The target is a winged helix-turn-helix domain-containing protein from Actinomadura madurae.

Target sequence: MDLTPTEYALLRYLMLNAGRVVTKEEILREVWKYAFSGETTVVETYVGYLRRKLDPLGTPLIVTRRGRGYQLRATE

Starting antibody Fv, numbered sequentially along each chain: VH: EVQLVESGGGLVQPGGSLRLSCAASGFTFSSYWMHWVRQAPGKGLEWVARIDPDDGDTRYADSVKGRFTISADTSKNTAYLQMNSLRAEDTAVYYCAKSSLKTILTVISVWGQGTLVTVSS VL: DIQMTQSPSSLSASVGDRVTITCRASQDISYDVINLLAWYQQKPGKAPKLLIYWGKFRFSGVPSRFSGSGSGTDFTLTISSLQPEDFATYYCQQSKSSPLTFGQGTKVEIK

A model of the two together, with the target as the first chain:
Amino acid sequence: MDLTPTEYALLRYLMLNAGRVVTKEEILREVWKYAFSGETTVVETYVGYLRRKLDPLGTPLIVTRRGRGYQLRATE
Amino acid sequence: EVQLVESGGGLVQPGGSLRLSCAASGFTFSSYWMHWVRQAPGKGLEWVARIDPDDGDTRYADSVKGRFTISADTSKNTAYLQMNSLRAEDTAVYYCAKSSLKTILTVISVWGQGTLVTVSS
Amino acid sequence: DIQMTQSPSSLSASVGDRVTITCRASQDISYDVINLLAWYQQKPGKAPKLLIYWGKFRFSGVPSRFSGSGSGTDFTLTISSLQPEDFATYYCQQSKSSPLTFGQGTKVEIK
Repeated sequence: MDLTPTEYALLRYLMLNAGRVVTKEEILREVWKYAFSGETTVVETYVGYLRRKLDPLGTPLIVTRRGRGYQLRATE
Repeated sequence: EVQLVESGGGLVQPGGSLRLSCAASGFTFSSYWMHWVRQAPGKGLEWVARIDPDDGDTRYADSVKGRFTISADTSKNTAYLQMNSLRAEDTAVYYCAKSSLKTILTVISVWGQGTLVTVSS
Repeated sequence: DIQMTQSPSSLSASVGDRVTITCRASQDISYDVINLLAWYQQKPGKAPKLLIYWGKFRFSGVPSRFSGSGSGTDFTLTISSLQPEDFATYYCQQSKSSPLTFGQGTKVEIK
């Protein structure tokens, strides 16, 4: 079972920007290509899907930076 | 805590059969691929087989195709390796291992302690 | 099959040394922007432990002195300051295609 196309697109974008905090607004623009306007929880929902699928346990790959966005944890 | 415990290793003559078991705990068994990886004494690691416990999909190394069968019993959270027509070159420690995802992005993340299989006259 | 070749096969080093191990795949093991390469550490009599996945990401609990780099076919594991518990054998492994294959291993010994 592969990631869905949207889940993969989100992961891919975060990986291309690893180490940098990416805002919810930037993610909506770059991953959903303006498919949503106004308030939405789609980014949070898909980050949740990715977290559930990205094992190993206890190592959050995707970090929430409250009030700022999301960050893929870089190894260095 | 994710835990994998192999059993069923032992001494067997060439041409014989042996079934290895891997008891899994600490995770949803059907959600991850399960692997067998072996290591001959003093040698490196060789991947043997994997199974998706949910749909029964399997993959095998060429060296064991037709002789070994990987299976899983989700009601017992246990993977198996049925080894038939054993040869001296099958002598190894056999590790059970768990993947992180059921996708091409998967990573073998957790290993059992291994069980020794010795094929000797 | 994708062959994985490690270099060196063994090395001797002292505590505190910087250690570099290389791994070459016989063909590109990337999937889009993700390198499908893992590094494992194995001590005698023990099972392997995952150190690095996707070429550069540390697994849970792995010390920051371990780092991975490289892309495509050429990959490197670096231990920035070798510790007594790091004397072990290290394996790279590709998951781009079946069968999954490992490098032959690099044994890191105390000098």

Every structure and binding change described here is a computer prediction, not an experimental observation.

Problem: Trial 1 makes heavy-chain L101K and light-chain I34L in the starting design, our first reference. L101 packs against target K53 and L54, and I34 against target M15. What is the expected binding outcome?

Solution: Probably unchanged binding, so the reference stays. L34 still meets M15, as suits a similar hydrophobic side chain. K101 only grazes target M1, but new contacts from neighboring loop residues may compensate.

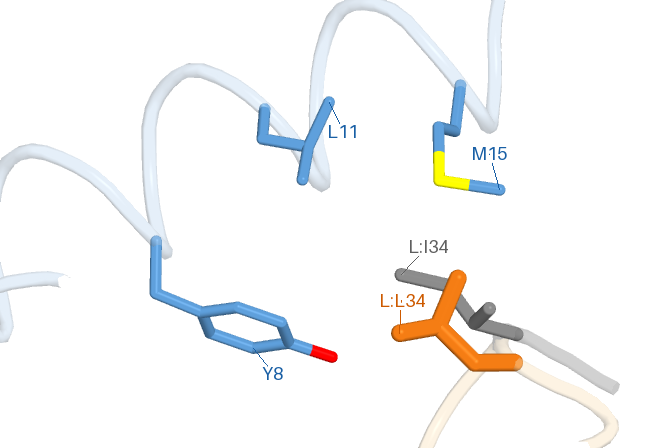
Light-chain I34L near target Y8, L11 and M15, with the old side chain gray, the new one orange and target residues blue. In every panel, a dashed line is a polar contact in that particular model; the discussion ignores those that don't recur across predictions.

Problem: Trial 2 makes heavy-chain T103S and S109T. T103 lies against target D2, and S109 brushes target P56. Is predicted binding gained or reduced?

Solution: Gained, and both substitutions enter the reference. S103 touches D2 only lightly, while T109 grazes target P56 and L57. Light-chain K56 now packs against target T75, but these small shifts do not clearly explain the gain.

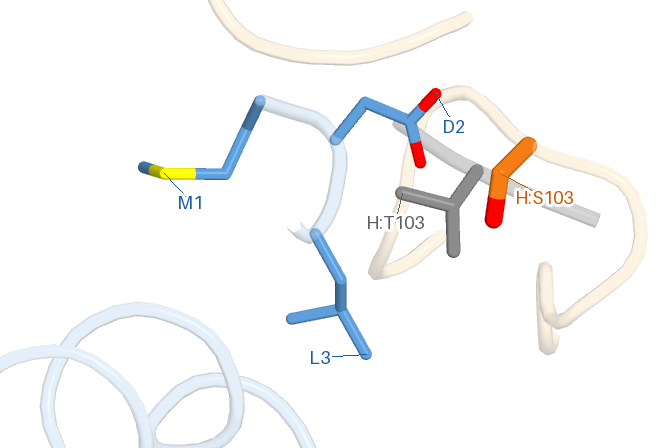
Heavy-chain T103S beside target M1, D2 and L3.

Problem: Trial 3 makes heavy-chain S100L and light-chain D32R, Y53F and S60F. D32 hydrogen-bonds to target Y8 and forms a salt bridge with target R12; the others touch the target's P56–T59 stretch. True or false: this would cost predicted binding.

Solution: True, the predicted loss is large, and no reliable pose emerges. Placing arginine opposite R12 plausibly turns attraction into repulsion, though the other substitutions may contribute.

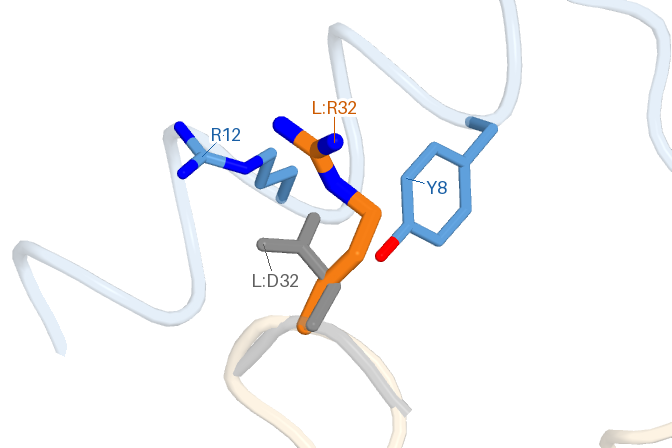
Light-chain D32R near target Y8 and R12, with the variant overlaid on the earlier pose.

Problem: Trial 4 makes light-chain Y53L and S60Y. Framework residue Y53 rests on target L57, and S60 on target G58 and T59. Would this be expected to raise or lower binding relative to the reference?

Solution: Lower it, most likely. L53 still meets L57, but Y60 shifts to target P60, and heavy-chain Y32 and V107 lose their packing on target P56 and L57. The reshaped pair may seat this target loop less well.

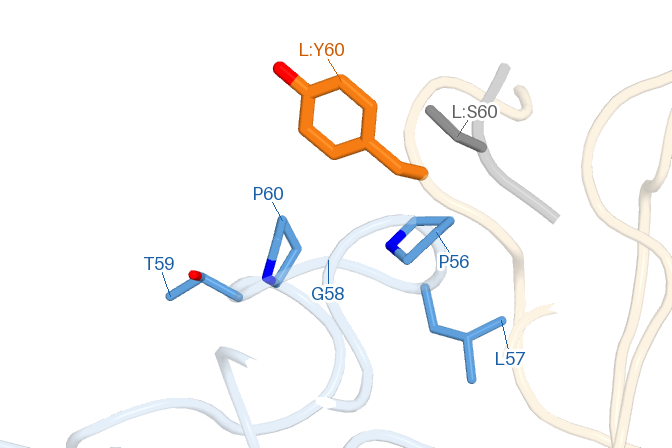
Light-chain S60Y along target P56 to P60.

Problem: Trial 5 makes light-chain F59A and P99L. F59 packs against target L57, while P99 has no stable target contact. Would the variant be preferred over the reference?

Solution: Yes, it is predicted to bind better and becomes the reference. A59 only skims target L57 and G58, and L99 makes no stable contact. Removing the ring may ease crowding, but neither substitution is tested alone.

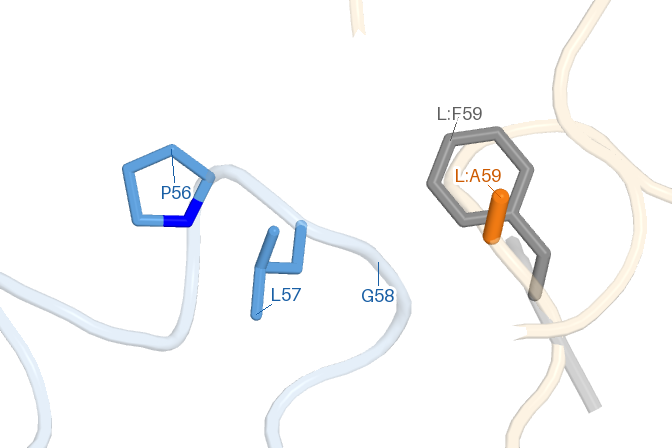
Light-chain F59A beside target P56, L57 and G58.

Problem: Trial 6 makes heavy-chain S103G and I108L with light-chain Y31F and K96Y. S103 now hydrogen-bonds to target D2, Y31 lies against target Y8, and the others lack steady contacts. What is the expected binding outcome?

Solution: Probably diminished binding. F31 keeps the Y8 packing, while L108 and Y96 add no lasting contact. Glycine has no hydroxyl to offer D2, a plausible source of the loss.

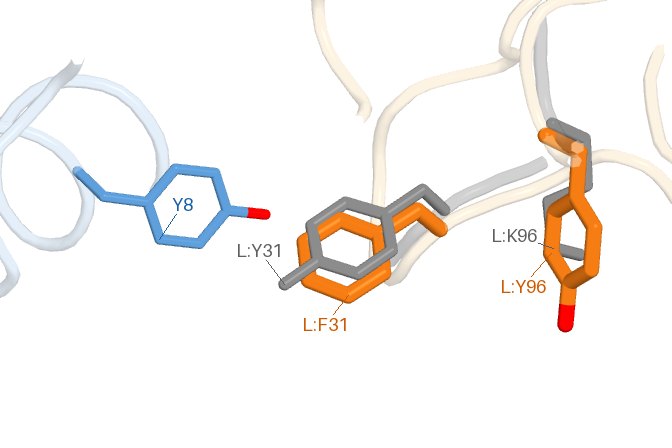
Light-chain Y31F and K96Y, shown with target Y8.

Problem: Trial 7 makes heavy-chain L105Y and light-chain D32Y, F57L and S60A. L105 touches target Y8, and D32 holds target Y8 and R12. F57 nestles among target M15, L61, L72 and T75, and S60 meets target L57 and G58. Is predicted binding gained or reduced?

Solution: Reduced, and the pose changes. Y32 moves to target M1–L3, K53 and L54, and Y105 to target L54 and L61. Light-chain L57 barely reaches the target, and A60 loses contact. Giving up both the salt bridge and the aromatic packing may unseat the original arrangement.

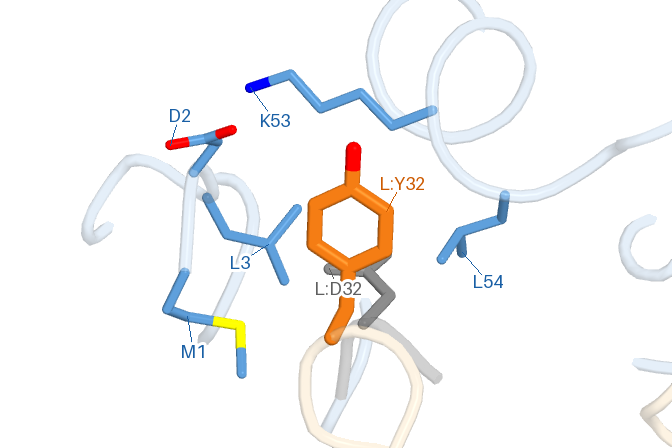
Light-chain D32Y near target M1–L3, K53 and L54, with the old binder overlaid on the new pose.

Problem: Trial 8 makes heavy-chain D54G, S99A, S100N and T106E. Only S100 has a steady target contact, with L57. True or false: this would cost predicted binding.

Solution: False; predicted binding improves, and all four substitutions join the reference. N100 still packs against L57, and the others remain without steady contacts. The contacts leave the gain unexplained; an effect on loop shape is possible.

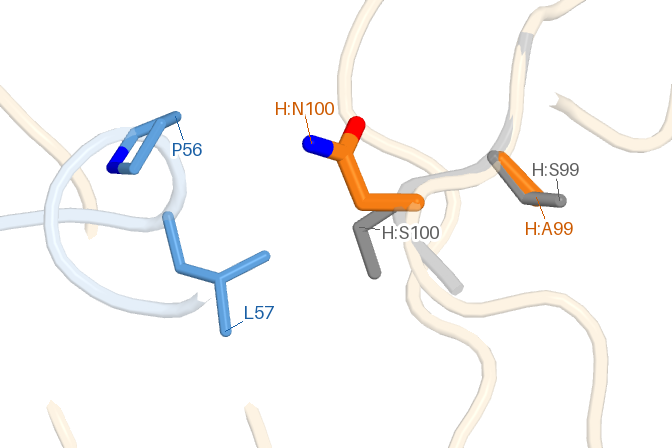
Heavy-chain S100N and S99A near target P56 and L57.

Problem: Trial 9 makes heavy-chain N100S and S103G with light-chain F57H and A59I. N100 and, faintly, A59 touch target L57; S103 bonds to target D2; F57 covers the patch around target M15 and L72. Would this be expected to raise or lower binding?

Solution: Lower it, most likely. S100 gains a hydrogen bond to the target D55 backbone, and I59 packs against L57. However, G103 loses D2, the more polar H57 loses L72, and heavy-chain backbone bonds to target M1 disappear. These losses probably outweigh the additions.

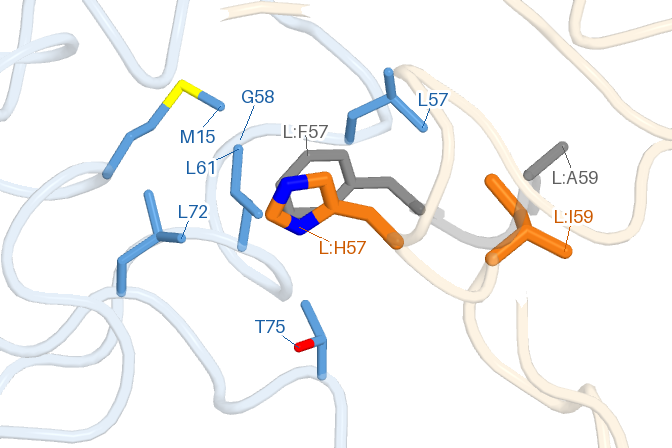
Light-chain F57H and A59I among target M15, L57, G58, L61, L72 and T75.

Problem: Trial 10 makes light-chain D32E and R58S. D32 engages target Y8 and R12, while R58 skims target L57–T59. Would the variant be preferred over the reference?

Solution: No, the reference is predicted to bind far better. E32 keeps the hydrogen bond and salt bridge, losing only packing against R12, and S58 skims the same residues. The longer acid may fit poorly, but the contacts hardly explain so large a drop.

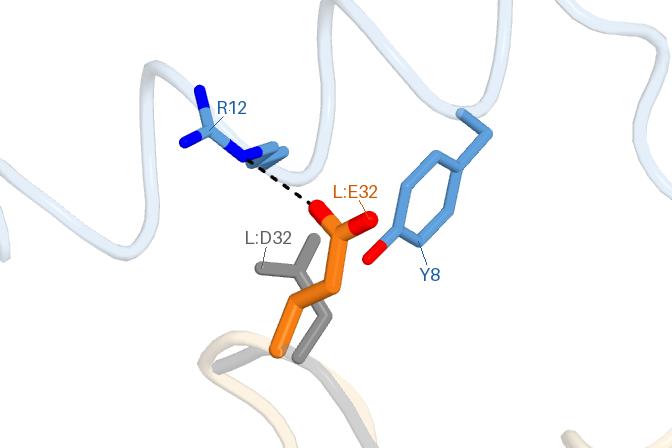
Light-chain D32E facing target Y8 and R12.

Problem: Trial 11 makes light-chain Y31T and S60A. By now Y31 only brushes target Y8, and S60 target P56–T59. What is the expected binding outcome?

Solution: Probably unchanged binding, and the reference stands. Both replacements make similarly faint contacts. Light-chain D32 loses its hold on Y8, which suggests that this bond is less essential than its pairing with target R12.

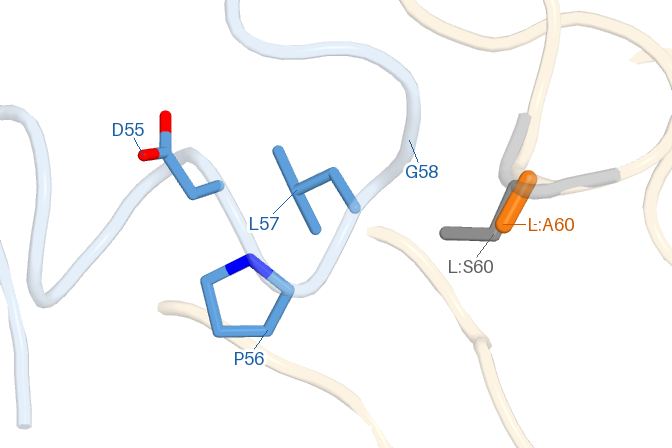
Light-chain S60A beside target D55 to G58.

Problem: Trial 12 makes heavy-chain Y32W and S103A with light-chain Y31R and R58K. S103 bonds to target D2, while Y32, Y31 and R58 graze target M1, Y8 and L57–T59, respectively. Is predicted binding gained or reduced?

Solution: Greatly reduced. W32 packs against M1, while R31 and K58 stay loosely engaged. A103 cannot hydrogen-bond to D2, and light-chain W54 slips off target L57. Both losses may contribute.

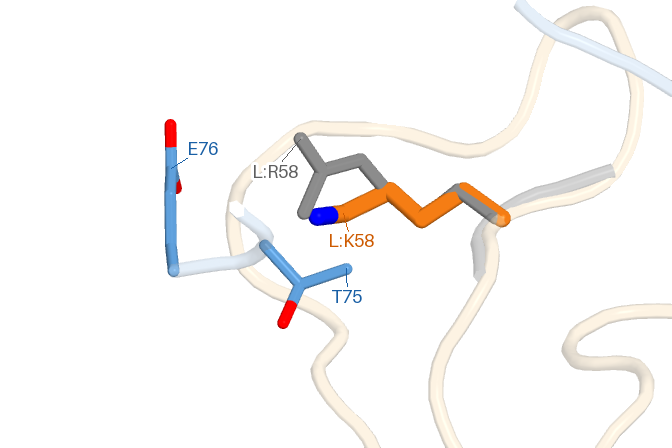
Light-chain R58K near target T75 and E76.

Problem: Trial 13 makes heavy-chain S103N and light-chain Y31D. S103 bonds to target D2, and Y31 brushes target Y8. True or false: this would cost predicted binding.

Solution: True, predicted binding falls. N103 loses D2 and merely grazes target M1, while D31 takes over the Y8 hydrogen bond from light-chain D32. Polarity alone seems insufficient at position 103; serine's short reach may matter too.

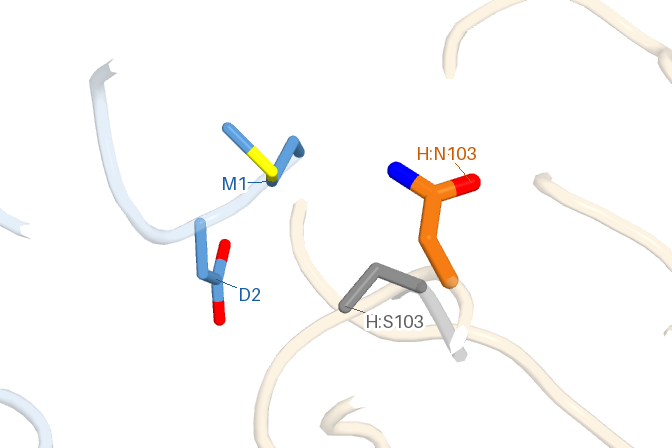
Heavy-chain S103N beside target M1 and D2.

Problem: Trial 14 makes heavy-chain S31G and L101R. S31 shares a backbone hydrogen bond with target M1, and L101 now rests on target L3. Would this be expected to raise or lower binding?

Solution: Lower it sharply, most likely. R101 leaves L3 to bond with the target K53 backbone, and both G31 and heavy-chain K102 lose their bonds to M1. The grip on the target's N-terminus appears to loosen. Lysine was tolerated at 101 earlier, so charge alone is an unlikely explanation.

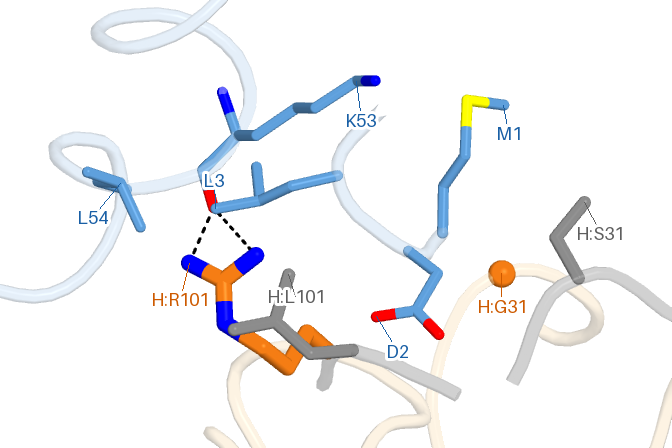
Heavy-chain L101R and S31G near target M1–L3, K53 and L54.

Problem: Trial 15 makes light-chain V33F and A59I. V33 sits against target R12, M15 and L16, and A59 skims target L57–T59. Would the variant be preferred over the reference?

Solution: No, the reference is predicted to bind much better. F33 keeps the same partners and I59 packs against L57, but heavy-chain L101 and V107 lose their packing on target L3 and L57. The added bulk may push neighboring loops out of place.

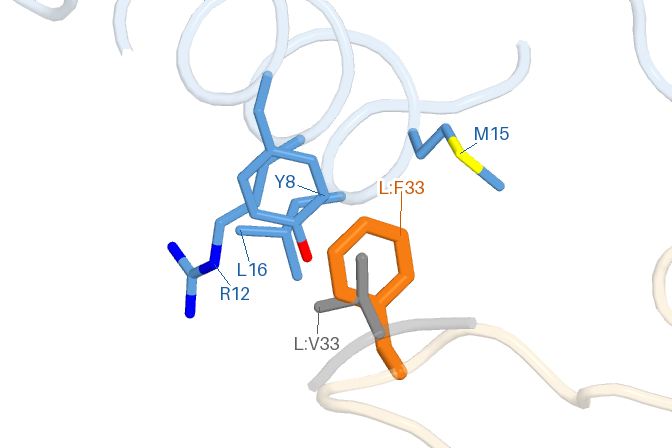
Light-chain V33F against target Y8, R12, M15 and L16.

Problem: Trial 16 makes heavy-chain K102Y and light-chain D32Y, Y53R and A59N. K102 bonds through its backbone to target M1, D32 holds target Y8 and R12, and Y53 and A59 border target L57. What is the expected binding outcome?

Solution: Probably much diminished binding, with no dependable pose. Removing the acid opposite R12 and placing a charge beside hydrophobic L57 are both plausible causes.

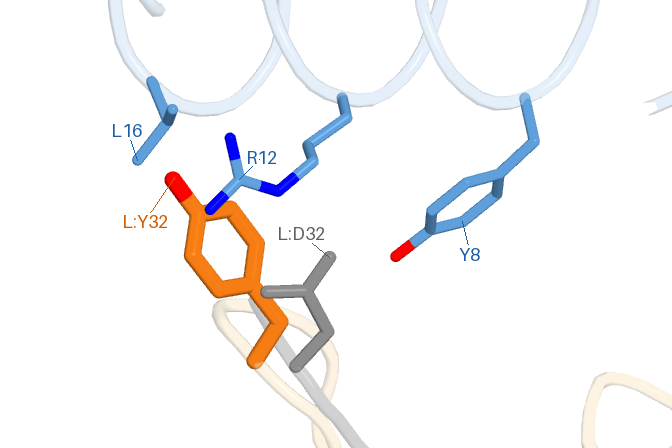
Light-chain D32Y near target Y8, R12 and L16, with the variant overlaid on the earlier pose.

Problem: Trial 17 makes light-chain D32N, Y53I, F57H and S60L. D32 pairs with target R12, Y53 and S60 adjoin target L57, and F57 covers target M15, L61, L72 and T75. Is predicted binding gained or reduced?

Solution: Severely reduced, and the pose is uncertain. Asparagine resembles aspartate in shape but cannot form the salt bridge. Two aromatic contacts are altered too, so the cause may be shared.

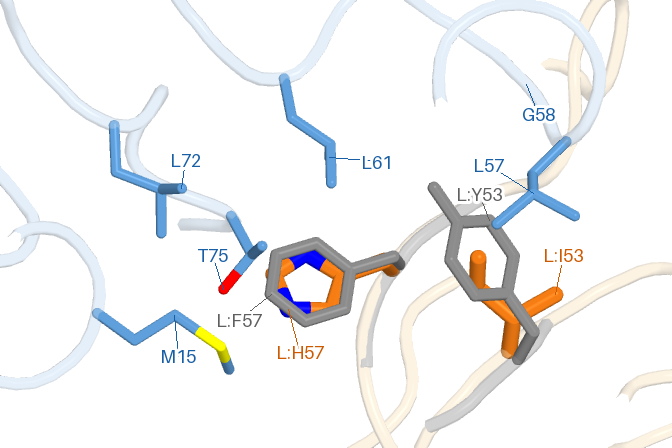
Light-chain F57H and Y53I near target M15, L57, L61 and L72, with the variant overlaid on the earlier pose.

Problem: Trial 18 makes light-chain K56T and R58Q. K56 lies against target T75, and R58 skims target L57–T59. True or false: this would cost predicted binding.

Solution: False; predicted binding is retained, and the reference stays. T56 hydrogen-bonds to T75, and Q58 forms a backbone bond with T59. Neither positive charge seems essential, and the new bonds may simply offset what is given up.

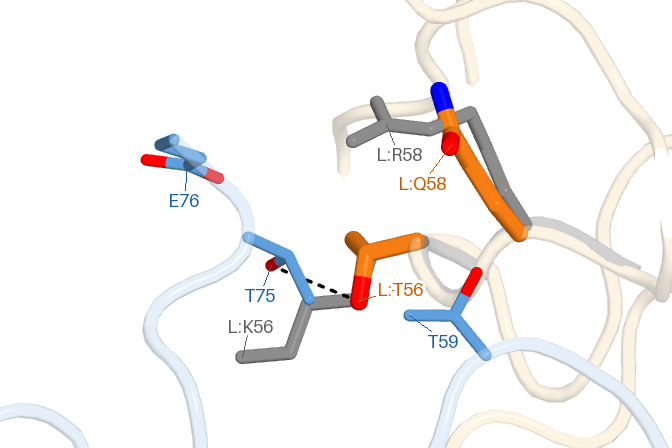
Light-chain R58Q and K56T near target T59, T75 and E76.

The best design is the trial 8 variant, predicted to bind far better than the start. It carries heavy-chain D54G, S99A, S100N, T103S, T106E and S109T, plus light-chain F59A and P99L.

Final sequences: VH: EVQLVESGGGLVQPGGSLRLSCAASGFTFSSYWMHWVRQAPGKGLEWVARIDPGDGDTRYADSVKGRFTISADTSKNTAYLQMNSLRAEDTAVYYCAKANLKSILEVITVWGQGTLVTVSS VL: DIQMTQSPSSLSASVGDRVTITCRASQDISYDVINLLAWYQQKPGKAPKLLIYWGKFRASGVPSRFSGSGSGTDFTLTISSLQPEDFATYYCQQSKSSLLTFGQGTKVEIK

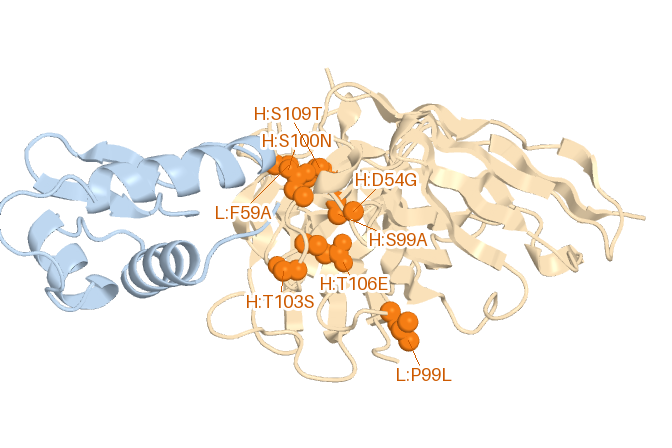
The final complex, with the target pale blue, the binder pale orange and side chains that differ from the start as orange spheres.

What does this target want from a binder? Since substitutions always came in groups, each preference is an inference. On the target's helix, the predictions favor aspartate at light-chain 32, facing target Y8 and R12, with compact hydrophobic residues at light-chain 33 and 34 against target M15. They favor aromatic light-chain Y53 and W54 against target L57, and light-chain F57 over target M15, L61 and L72. At the target's N-terminus, they favor heavy-chain S103 bonded to D2, heavy-chain L101 resting on L3, and backbone bonds from heavy-chain S31 and K102 to M1.

The predictions argue against replacing light-chain D32, even with glutamate, and against giving up heavy-chain S103 or adding bulk at light-chain 33, 59 or 60. An extra contact is rarely a reason to disturb these anchors.